Side-chain swaps in an antibody Fv against the UPF0102 protein SAMN04487977_10139

The target is the UPF0102 protein SAMN04487977_10139 from Spirochaetota: MNTKQIGDNGENRAVEYLISNGFAIIERNWRTKGGEVDIIAFKNDTIVFVEVKTLPNGTIDMIQRELNYQKRQRIIKTSKRFLLKHRQYSNSYIRFDVIVIDMPGLEPVYHIENAFTE

The starting Fv is: VH: EVQLVESGAEVKKPGSSVKVSCKASGYTFSSYAIHWVRQAPGQGLEWMGGIDLIFDLIYYAQKFQGRVTITADESTSTAYMELSSLRSEDTAVYYCARSIGKVDYGMGVWGQGTTVTVSS VL: QSALTQPASVSGSLGQSVTISCTGTSSDLDILLILSWYQQHPGKAPNLMIYEDDRLSGVSNRFSGSKSGNTASLTISGLQAEDEADYYCSSDTLNQTAVFGGGTKLTVL

A model of the two together, with the target as the first chain:
């Protein structure tokens, strides 16, 4: 599989995982000029912005490098634009999660809840 | 044609209330937001509040919290803004305005404005 | 309260370009995420010119908006007499559906 196919496969597996754990999928690949959020999900009055990372040769250090300060700020800003366009969530709790796919030493779909905050 | 027609000019005494109506036509009333904006003589625009009929959300500017009440009657396609405890500085033109989209809150359609004069 | 700061006035000659600035407070880095520009002629209701990156239907391409850092700008090229008006920036925020700047009077010389 090429890089795009690996990422698409990982994102689909993350969606299946989230659905099987009771999340509703609001949006996928929400894009603005300033950034992208991979999955937007909802459960228990909480809107969850999810970044998916497929790391078949990865280590914990790579998660931190992939989710550096600049990327986190980009995700947060893009998520705020989503909230301004979807005011039905104005009273919901907000959370930023990471799902890691196929990293050695972790479960095949590994969900990191509250991976970062604003 | 999308139109917003406001109620007529009002002259009020300090301490009283005013209720301005905004009758909408030419679109599905419940699918857009209505803003209320005022402008005192020689001054800038001041957002007072708004109502989003899709999500049943009402927003008030902090300055007017406790004095302004925004409502809507979907059966008559009419929005209302009531301002209580009037003071002379509330003398202004009061506009209603409709959002350009269901989730895009830019004010694309404006009423003609209602002049409210507060004097003793 | 003015979370958005505009110059009180700007001026330009016919055929020239002018830029009107709109600066958000330094404590709210997201106030310019969704920004709009309005034009108001004397005695008239405001008219929405630009919403985010898009000119509204019927608005001349002489009007353009941009953002850099904590400042948004409205640029009007090829100034015409009818451009003489008041101009307001406005932002959408999570607590309110609009916040207006103080307004800028454009004089065409």
């Amino acid at each position: 599989m090429n890089t795009k196919q690996i990422g698409d496969n990982g994102e689909n597996r993350a969606v299946e995982y989230l659905i099987s754990n009771g999340f509703a999928i609001i949006e996928r690949n929400w894009r603005t000029k300033g950034g992208e959020v991979d999955i937007i999900a909802f459960k228990n009055d909480t809107i969850v912005f999810v970044e998916v990372k497929t790391l078949p040769n990865g280590t914990i250090d790579m998660i931190q490098r992939e989710l550096n300060y600049q990327k986190r700020q980009r995700i947060i800003k893009t998520s705020k634009r989503f909230l301004l366009k979807h005011r039905q969530y104005s009273n919901s709790y907000i959370r930023f999660d990471v799902i890691v796919i196929d990293m050695p030493g972790l479960e095949p779909v590994y969900h990191i809840e509250n991976a970062f905050t604003e | 044609e999308v139109q917003l027609v406001e109620s007529g000019a009002e002259v009020k005494k300090p301490g009283s209330s005013v209720k301005v109506s905004c009758k909408a036509s030419g679109y599905t009333f419940s699918s857009y937001a209505i803003h209320w904006v005022r402008q005192a003589p020689g001054q800038g625009l001041e957002w007072m509040g708004g109502i989003d009929l899709i999500f049943d959300l009402i927003y008030y500017a902090q300055k007017f919290q406790g004095r302004v009440t925004i409502t809507a009657d979907e059966s008559t396609s009419t929005a209302y803004m009531e301002l209580s405890s009037l003071r002379s500085e509330d003398t202004a033109v009061y506009y209603c305005a409709r959002s350009i989209g269901k989730v895009d809150y830019g004010m694309g359609v404006w009423g003609q404005g209602t002049t409210v004069t507060v004097s003793s | 309260q003015s979370a958005l700061t505009q110059p009180a006035s700007v001026s330009g000659s016919l055929g020239q370009s002018v830029t009107i600035s709109c600066t958000g407070t330094s404590s709210d880095l997201d106030i310019l995420l969704i920004l709009s520009w309005y034009q108001q002629h004397p005695g008239k209701a405001p008219n929405l010119m630009i919403y985010e990156d898009d000119r509204l239907s019927g608005v001349s391409n002489r009007f353009s908006g941009s953002k850099s850092g904590n400042t948004a700008s409205l640029t009007i090229s090829g100034l015409q007499a009818e451009d003489e008006a008041d101009y307001y920036c406005s932002s959408d925020t999570l607590n309110q559906t609009a916040v207006f700047g103080g307004g800028t009077k454009l004089t065409v010389l």

All structures here, and the effect of every swap, come from computational prediction rather than measurement.

1. The first swap is VH Y105→L (numbering is sequential along each chain). This CDR-H3 tyrosine rests against the target's R87. The predicted annotation for Y105→L is affinity-neutral, so the starting design remains the parent, the design on which the next swap is made. Leucine also lies against R87, suggesting that this contact does not require an aromatic ring. Elsewhere, VL L94 leaves target L83, and the hydrogen bonds from VL Y51 to target K85 and from VL T93 to R87 disappear at no evident cost.

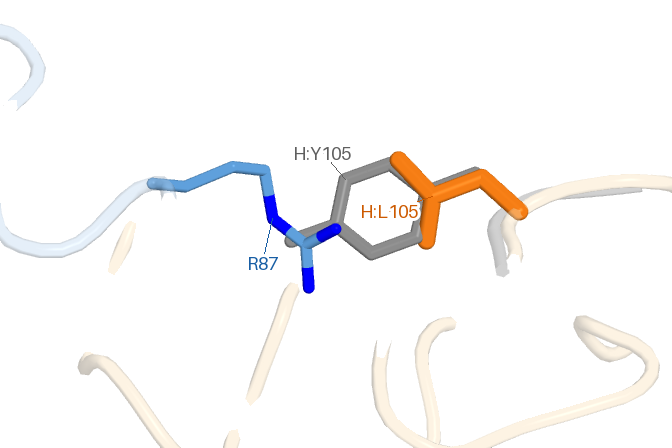
VH Y105→L beside target R87, with the old side chain in gray, the new one in orange and the target in blue. Throughout, dashed lines are the polar contacts of just the one model drawn; only those that persist from model to model count as bonds in the text.

2. VL Y51→E changes a framework tyrosine that hydrogen-bonds to the target's K85. Should it be adopted, the target is expected to be held far more weakly, so the parent keeps Y51. The model cannot place this variant reliably on the target. Since round 1 sheds the same hydrogen bond harmlessly, the likelier cause is the missing ring or the extra negative charge beside VL E52 and D53.

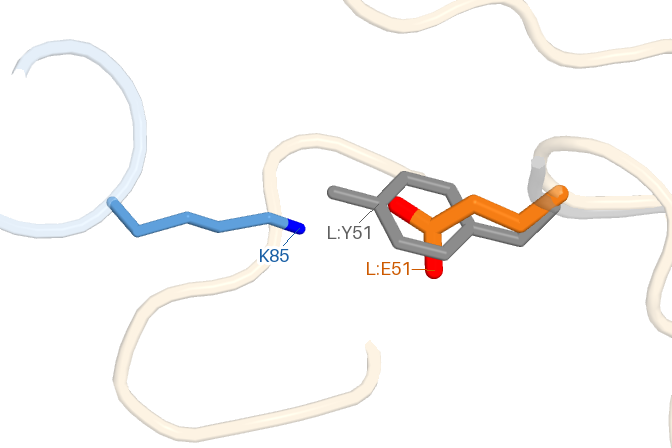
VL Y51→E, overlaid on the parent's pose, with target K85.

3. VH V103→Q replaces a CDR-H3 valine that sits against the target's K85. By the model's reckoning, this variant is a stronger binder than the parent, and it becomes the new parent. Glutamine keeps the K85 contact and adds a hydrogen bond to target H86, while VL L94 gains contact with target K80. The longer side chain probably helps by reaching a neighbor that valine cannot.

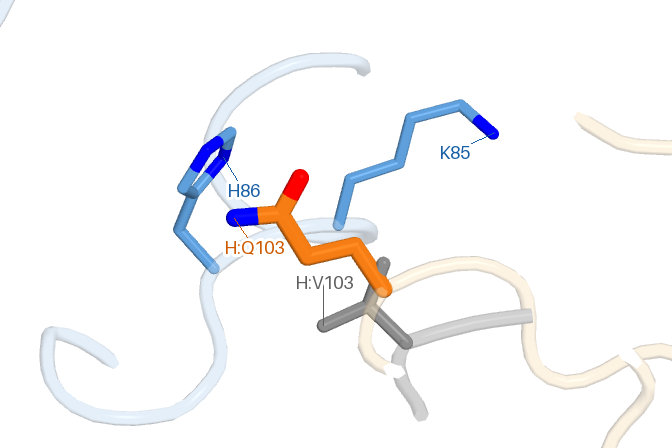
VH V103→Q with target K85 and H86.

4. VL D92→G removes a CDR-L3 aspartate that, in the current parent, forms a salt bridge with the target's R87. Much weaker binding is computed for D92→G, and the aspartate stays. Glycine only grazes target L84. VH Y59 now lies against R87 and hydrogen-bonds to its backbone, but this apparently cannot make up for the lost charge pair. Glycine may also loosen the loop.

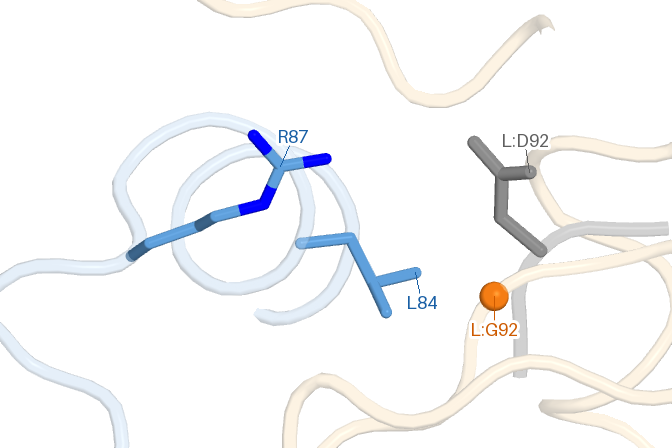
VL D92→G with target L84 and R87.

5. VL D92→Y trades the same aspartate, the partner of target R87, for an aromatic ring. For binding to the target, the swap is predicted to be highly detrimental, and it is dropped. No dependable bound arrangement emerges. Tyrosine can stack against arginine in other settings, but here it seems a poor substitute for a negative charge.

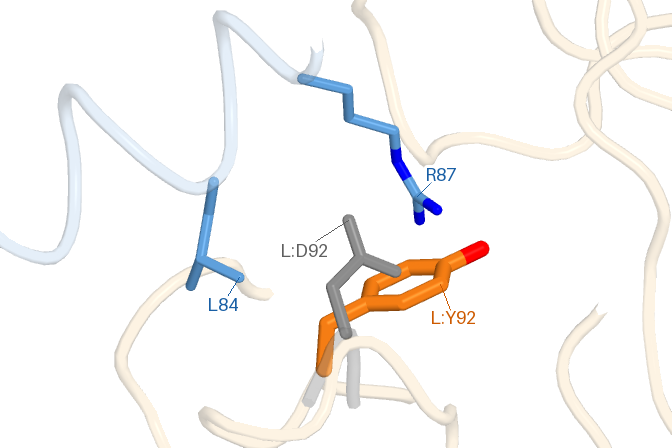
VL D92→Y with target L84 and R87.

6. VL I34→Q/E52→K alters two loops. In CDR-L1, I34 contacts the target's L84 and K85, and in CDR-L2, E52 forms salt bridges with its R81 and K85. The modelled affinity of this pair trails the parent's by a wide margin, and neither swap is kept. The variant's position on the target is uncertain. A lysine facing two basic residues should be repelled, and glutamine offers L84 less nonpolar surface, but the round cannot separate these effects.

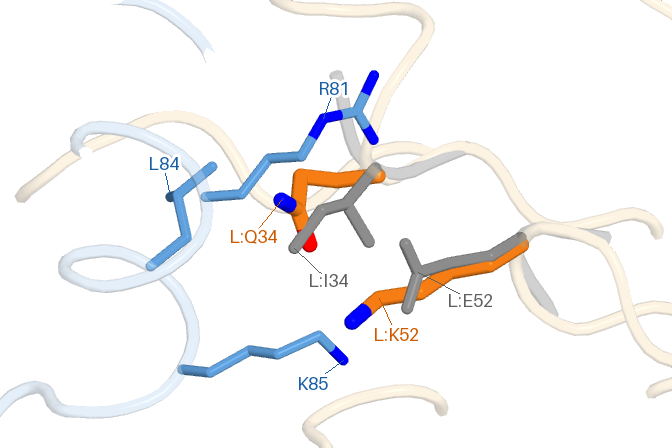
VL I34→Q/E52→K, overlaid on the parent's pose, with target R81, L84 and K85.

7. VL D92→R reverses the charge of the residue paired with target R87. The predicted annotation is strongly affinity-reducing, so the parent stands. The model finds no convincing way to seat this variant. A plausible reading is that an attraction has become a repulsion between two arginines.

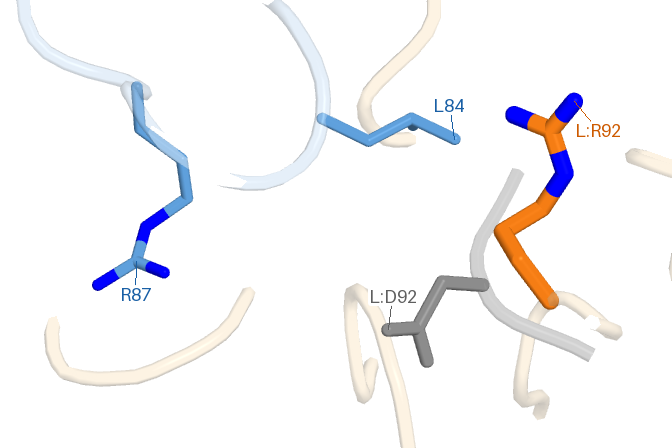
VL D92→R with target L84 and R87.

8. VL L29→M changes a CDR-L1 leucine that just brushes the target's K77. With methionine there, the target is expected to be held about equally tightly, and leucine is retained. The new side chain makes no lasting contact with the target. Exchanging one nonpolar residue for another at so marginal a contact probably changes little.

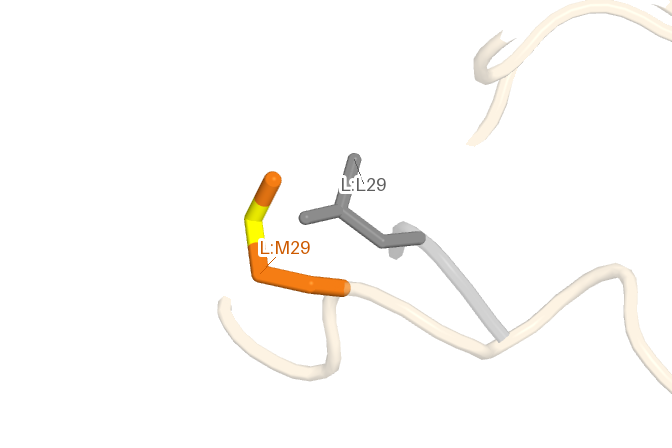
VL L29→M, with no target residue near enough to be drawn.

9. VL D92→S puts a small, uncharged polar residue in place of the aspartate that bridges to target R87. By the model's reckoning, this variant is a far weaker binder than the parent, and it is set aside. Its binding geometry is unresolved. Serine adds neither tyrosine's bulk nor glycine's flexibility, so the simplest explanation covering all four single swaps here is the loss of the carboxylate.

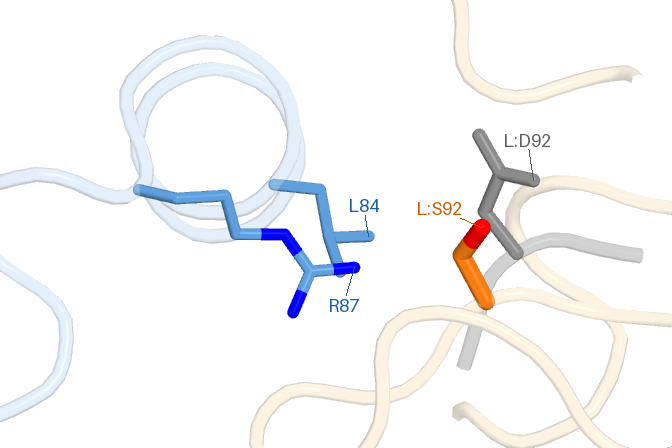
VL D92→S with target L84 and R87.

10. VL T93→Y enlarges a CDR-L3 threonine that has only a glancing contact with the target's L84. The computed result is much weaker binding, and T93 stays. There is no trustworthy complex from which to read new contacts. The light touch of the old residue does not explain so large a drop, though a bulky ring might distort the loop that carries VL D92 and L94.

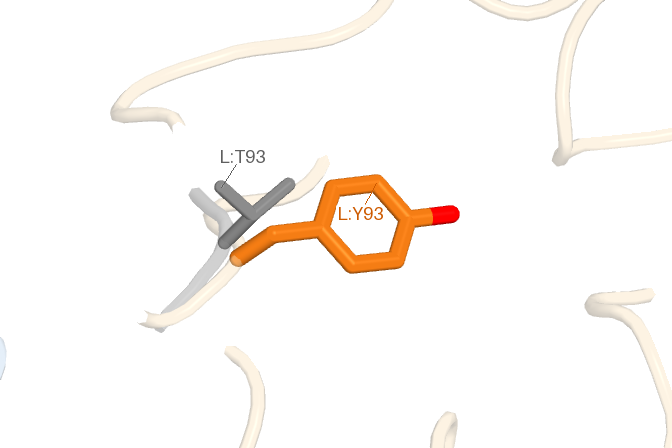
VL T93→Y, overlaid on the parent's pose, with no target residue near enough to be drawn.

11. VL D30→Q/D92→W replaces two aspartates. D30, in CDR-L1, lies against the target's K80 and forms a salt bridge with it, while sitting near the like-charged target E118. D92 pairs with target R87. For binding, the combination is predicted to be severely detrimental, and it is not carried forward. The model cannot settle on a placement. Losing D92 could account for the whole effect, so the round says little about D30→Q.

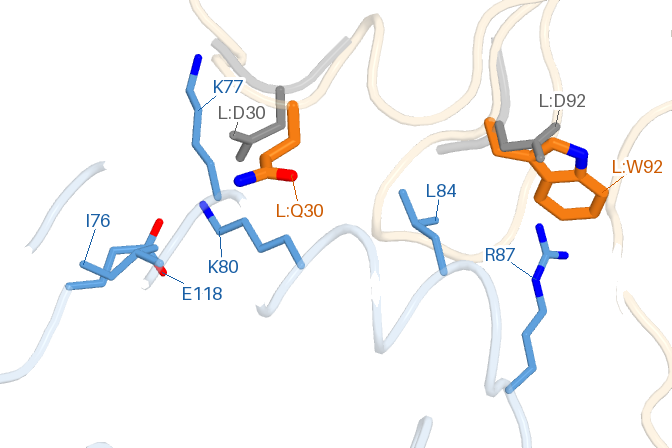
VL D30→Q/D92→W, overlaid on the parent's pose, with target I76, K77, K80, L84, R87 and E118.

12. VL D53→E lengthens a CDR-L2 aspartate that touches the target's K33 and forms a salt bridge with it. The predicted affinity roughly equals that of the parent, which is left unchanged. Glutamate keeps the charge but has no stable partner on the target. The bridge to this loop lysine therefore seems to contribute little, as is common for salt bridges exposed to water.

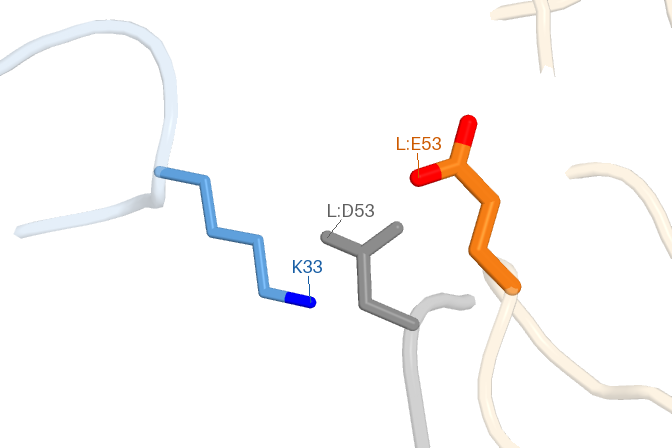
VL D53→E with target K33.

13. VH L57→G/VL L29→K changes a leucine in each chain. The first, in CDR-H2, rests on the target's R87, and the second skims its K77. The pair's predicted annotation is sharply affinity-reducing, and both leucines remain. No reliable complex is obtained. Glycine would remove part of the surface around R87, and lysine would bring positive charge toward an already basic helix. Either or both could be responsible.

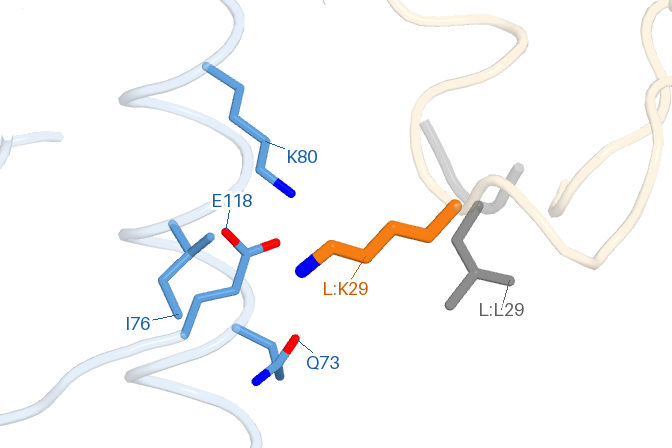
VL L29→K, overlaid on the parent's pose, with target Q73, I76, K80 and E118.

14. VL T97→F replaces a CDR-L3 threonine that has no consistent contact with the target. With this swap adopted, the target is expected to be held more tightly, and the variant becomes the parent. Phenylalanine itself only just reaches target R87, but VL L94 gains a backbone hydrogen bond to that arginine. The benefit may be indirect, with the ring steadying the loop in a shape that suits R87.

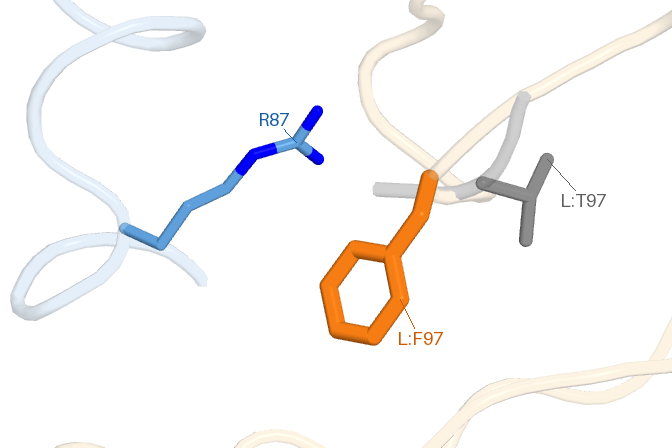
VL T97→F with target R87.

15. VH Y105→A cuts the tyrosine lying against target R87 back to a methyl group. By the model's reckoning, this variant is a weaker binder than the parent, so Y105 is kept. Alanine makes no sustained contact. VH Q103 also stops packing against target K85, VL L33 leaves target L84, and VL L94 loses its backbone hydrogen bond to R87. A new salt bridge from VL D30 to target K77 and closer contact between VL F97 and R87 do not compensate. Together with round 1, this suggests that the position needs bulk, which leucine supplies and alanine does not.

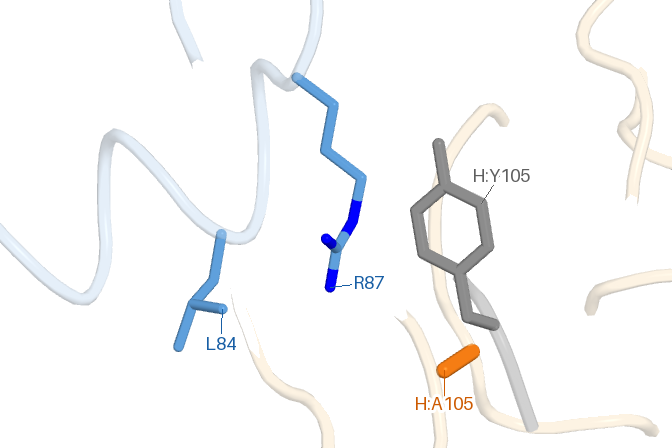
VH Y105→A with target L84 and R87.

16. VH Q103→Y/VL L33→E changes CDR-H3 and CDR-L1. In this parent, Q103 lies against the target's K85 and hydrogen-bonds to its backbone. L33 contacts target K77, K80 and L84 and makes a backbone hydrogen bond to R81. The modelled affinity of the pair exceeds that of the parent, and both swaps are carried forward. Y103 covers target K85 and H86, while E33 keeps the R81 bond and the K77 contact and adds a salt bridge to K77. VL L29 settles against target I76 and K80. In exchange, the salt bridge from VL D30 to K80 goes, as do the hydrogen bonds from VL Y51 to K85 and VL L94 to R87. Broader packing and a better charge match are both plausible causes, but neither swap is tested alone.

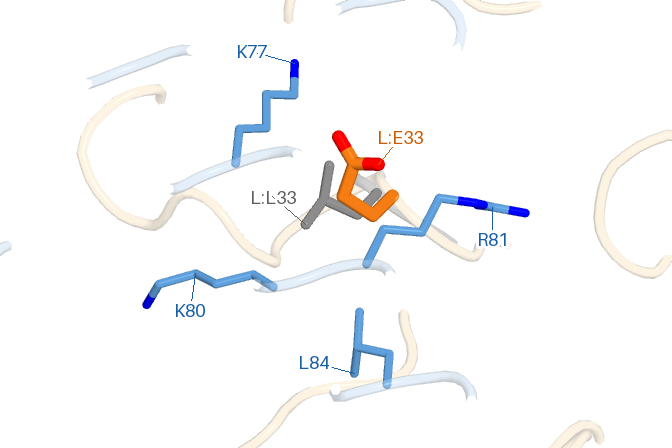
VL L33→E with target K77, K80, R81 and L84.

17. VL Q96→W replaces a CDR-L3 glutamine that lightly touches the target's R87. Much weaker binding is computed, and the parent keeps Q96. Tryptophan still only grazes R87, and the visible changes lie in CDR-L1. There, VL L29 loses target I76 and K80, and VL E33 stops packing against target K77 while gaining a salt bridge to R81. The large ring may shift how the whole VL domain sits on the helix.

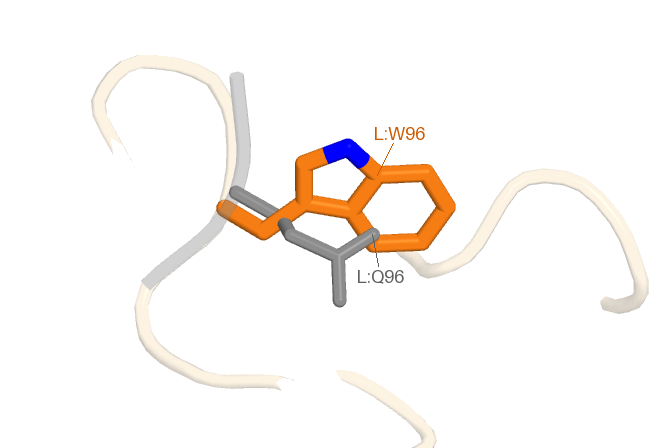
VL Q96→W, with no target residue near enough to be drawn.

The best design overall is the one from round 16, which differs from the start by VH V103→Y/VL L33→E/VL T97→F. It is predicted to bind far better than the starting Fv, and its interface is modelled with confidence.

Its sequence is: VH: EVQLVESGAEVKKPGSSVKVSCKASGYTFSSYAIHWVRQAPGQGLEWMGGIDLIFDLIYYAQKFQGRVTITADESTSTAYMELSSLRSEDTAVYYCARSIGKYDYGMGVWGQGTTVTVSS VL: QSALTQPASVSGSLGQSVTISCTGTSSDLDILEILSWYQQHPGKAPNLMIYEDDRLSGVSNRFSGSKSGNTASLTISGLQAEDEADYYCSSDTLNQFAVFGGGTKLTVL

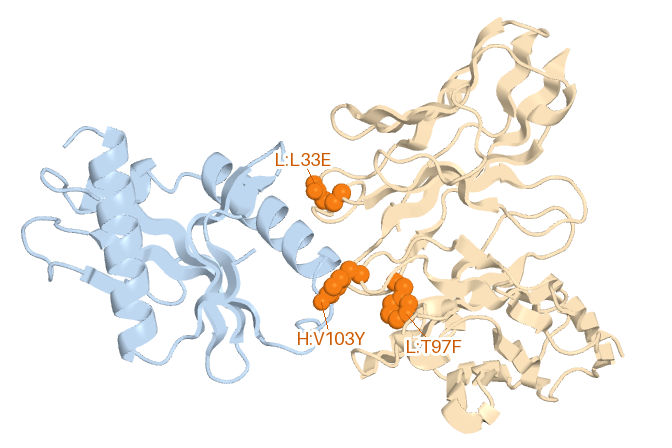
The whole final complex, with the target in pale blue, the binder in pale orange and the side chains that differ from the start as orange spheres.

The predictions favor a binder that meets the target's basic helix with acidic side chains and covers its nonpolar patches with aliphatic ones. In the final design, VL E33 pairs with target K77, VL E52 with R81 and K85, and VH D104 with K85. VL L29, I34 and L94 between them cover the target's I76, L83 and L84. At VH 103, the favored designs carry a side chain long enough to reach target H86: glutamine, or tyrosine when accompanied by VL E33.

Around the target's R87, the predictions favor large nonpolar or aromatic side chains. VH F55, L57 and Y105 provide the packing, leucine appears adequate at VH 105, and phenylalanine is preferred to threonine at VL 97. Aspartate is favored at VL 92 over every replacement tried, although its salt bridge to R87 is not among the firm contacts of the final model.

The predictions argue against shrinking VH 105 to alanine, placing glutamate at VL 51, or putting large rings at VL 93 or 96. Added positive charge facing this surface also looks unfavorable, though only VL D92→R tests it alone. Conservative swaps at VL 29 and 53 are tolerated in the parent where they are tried, but bring no predicted gain.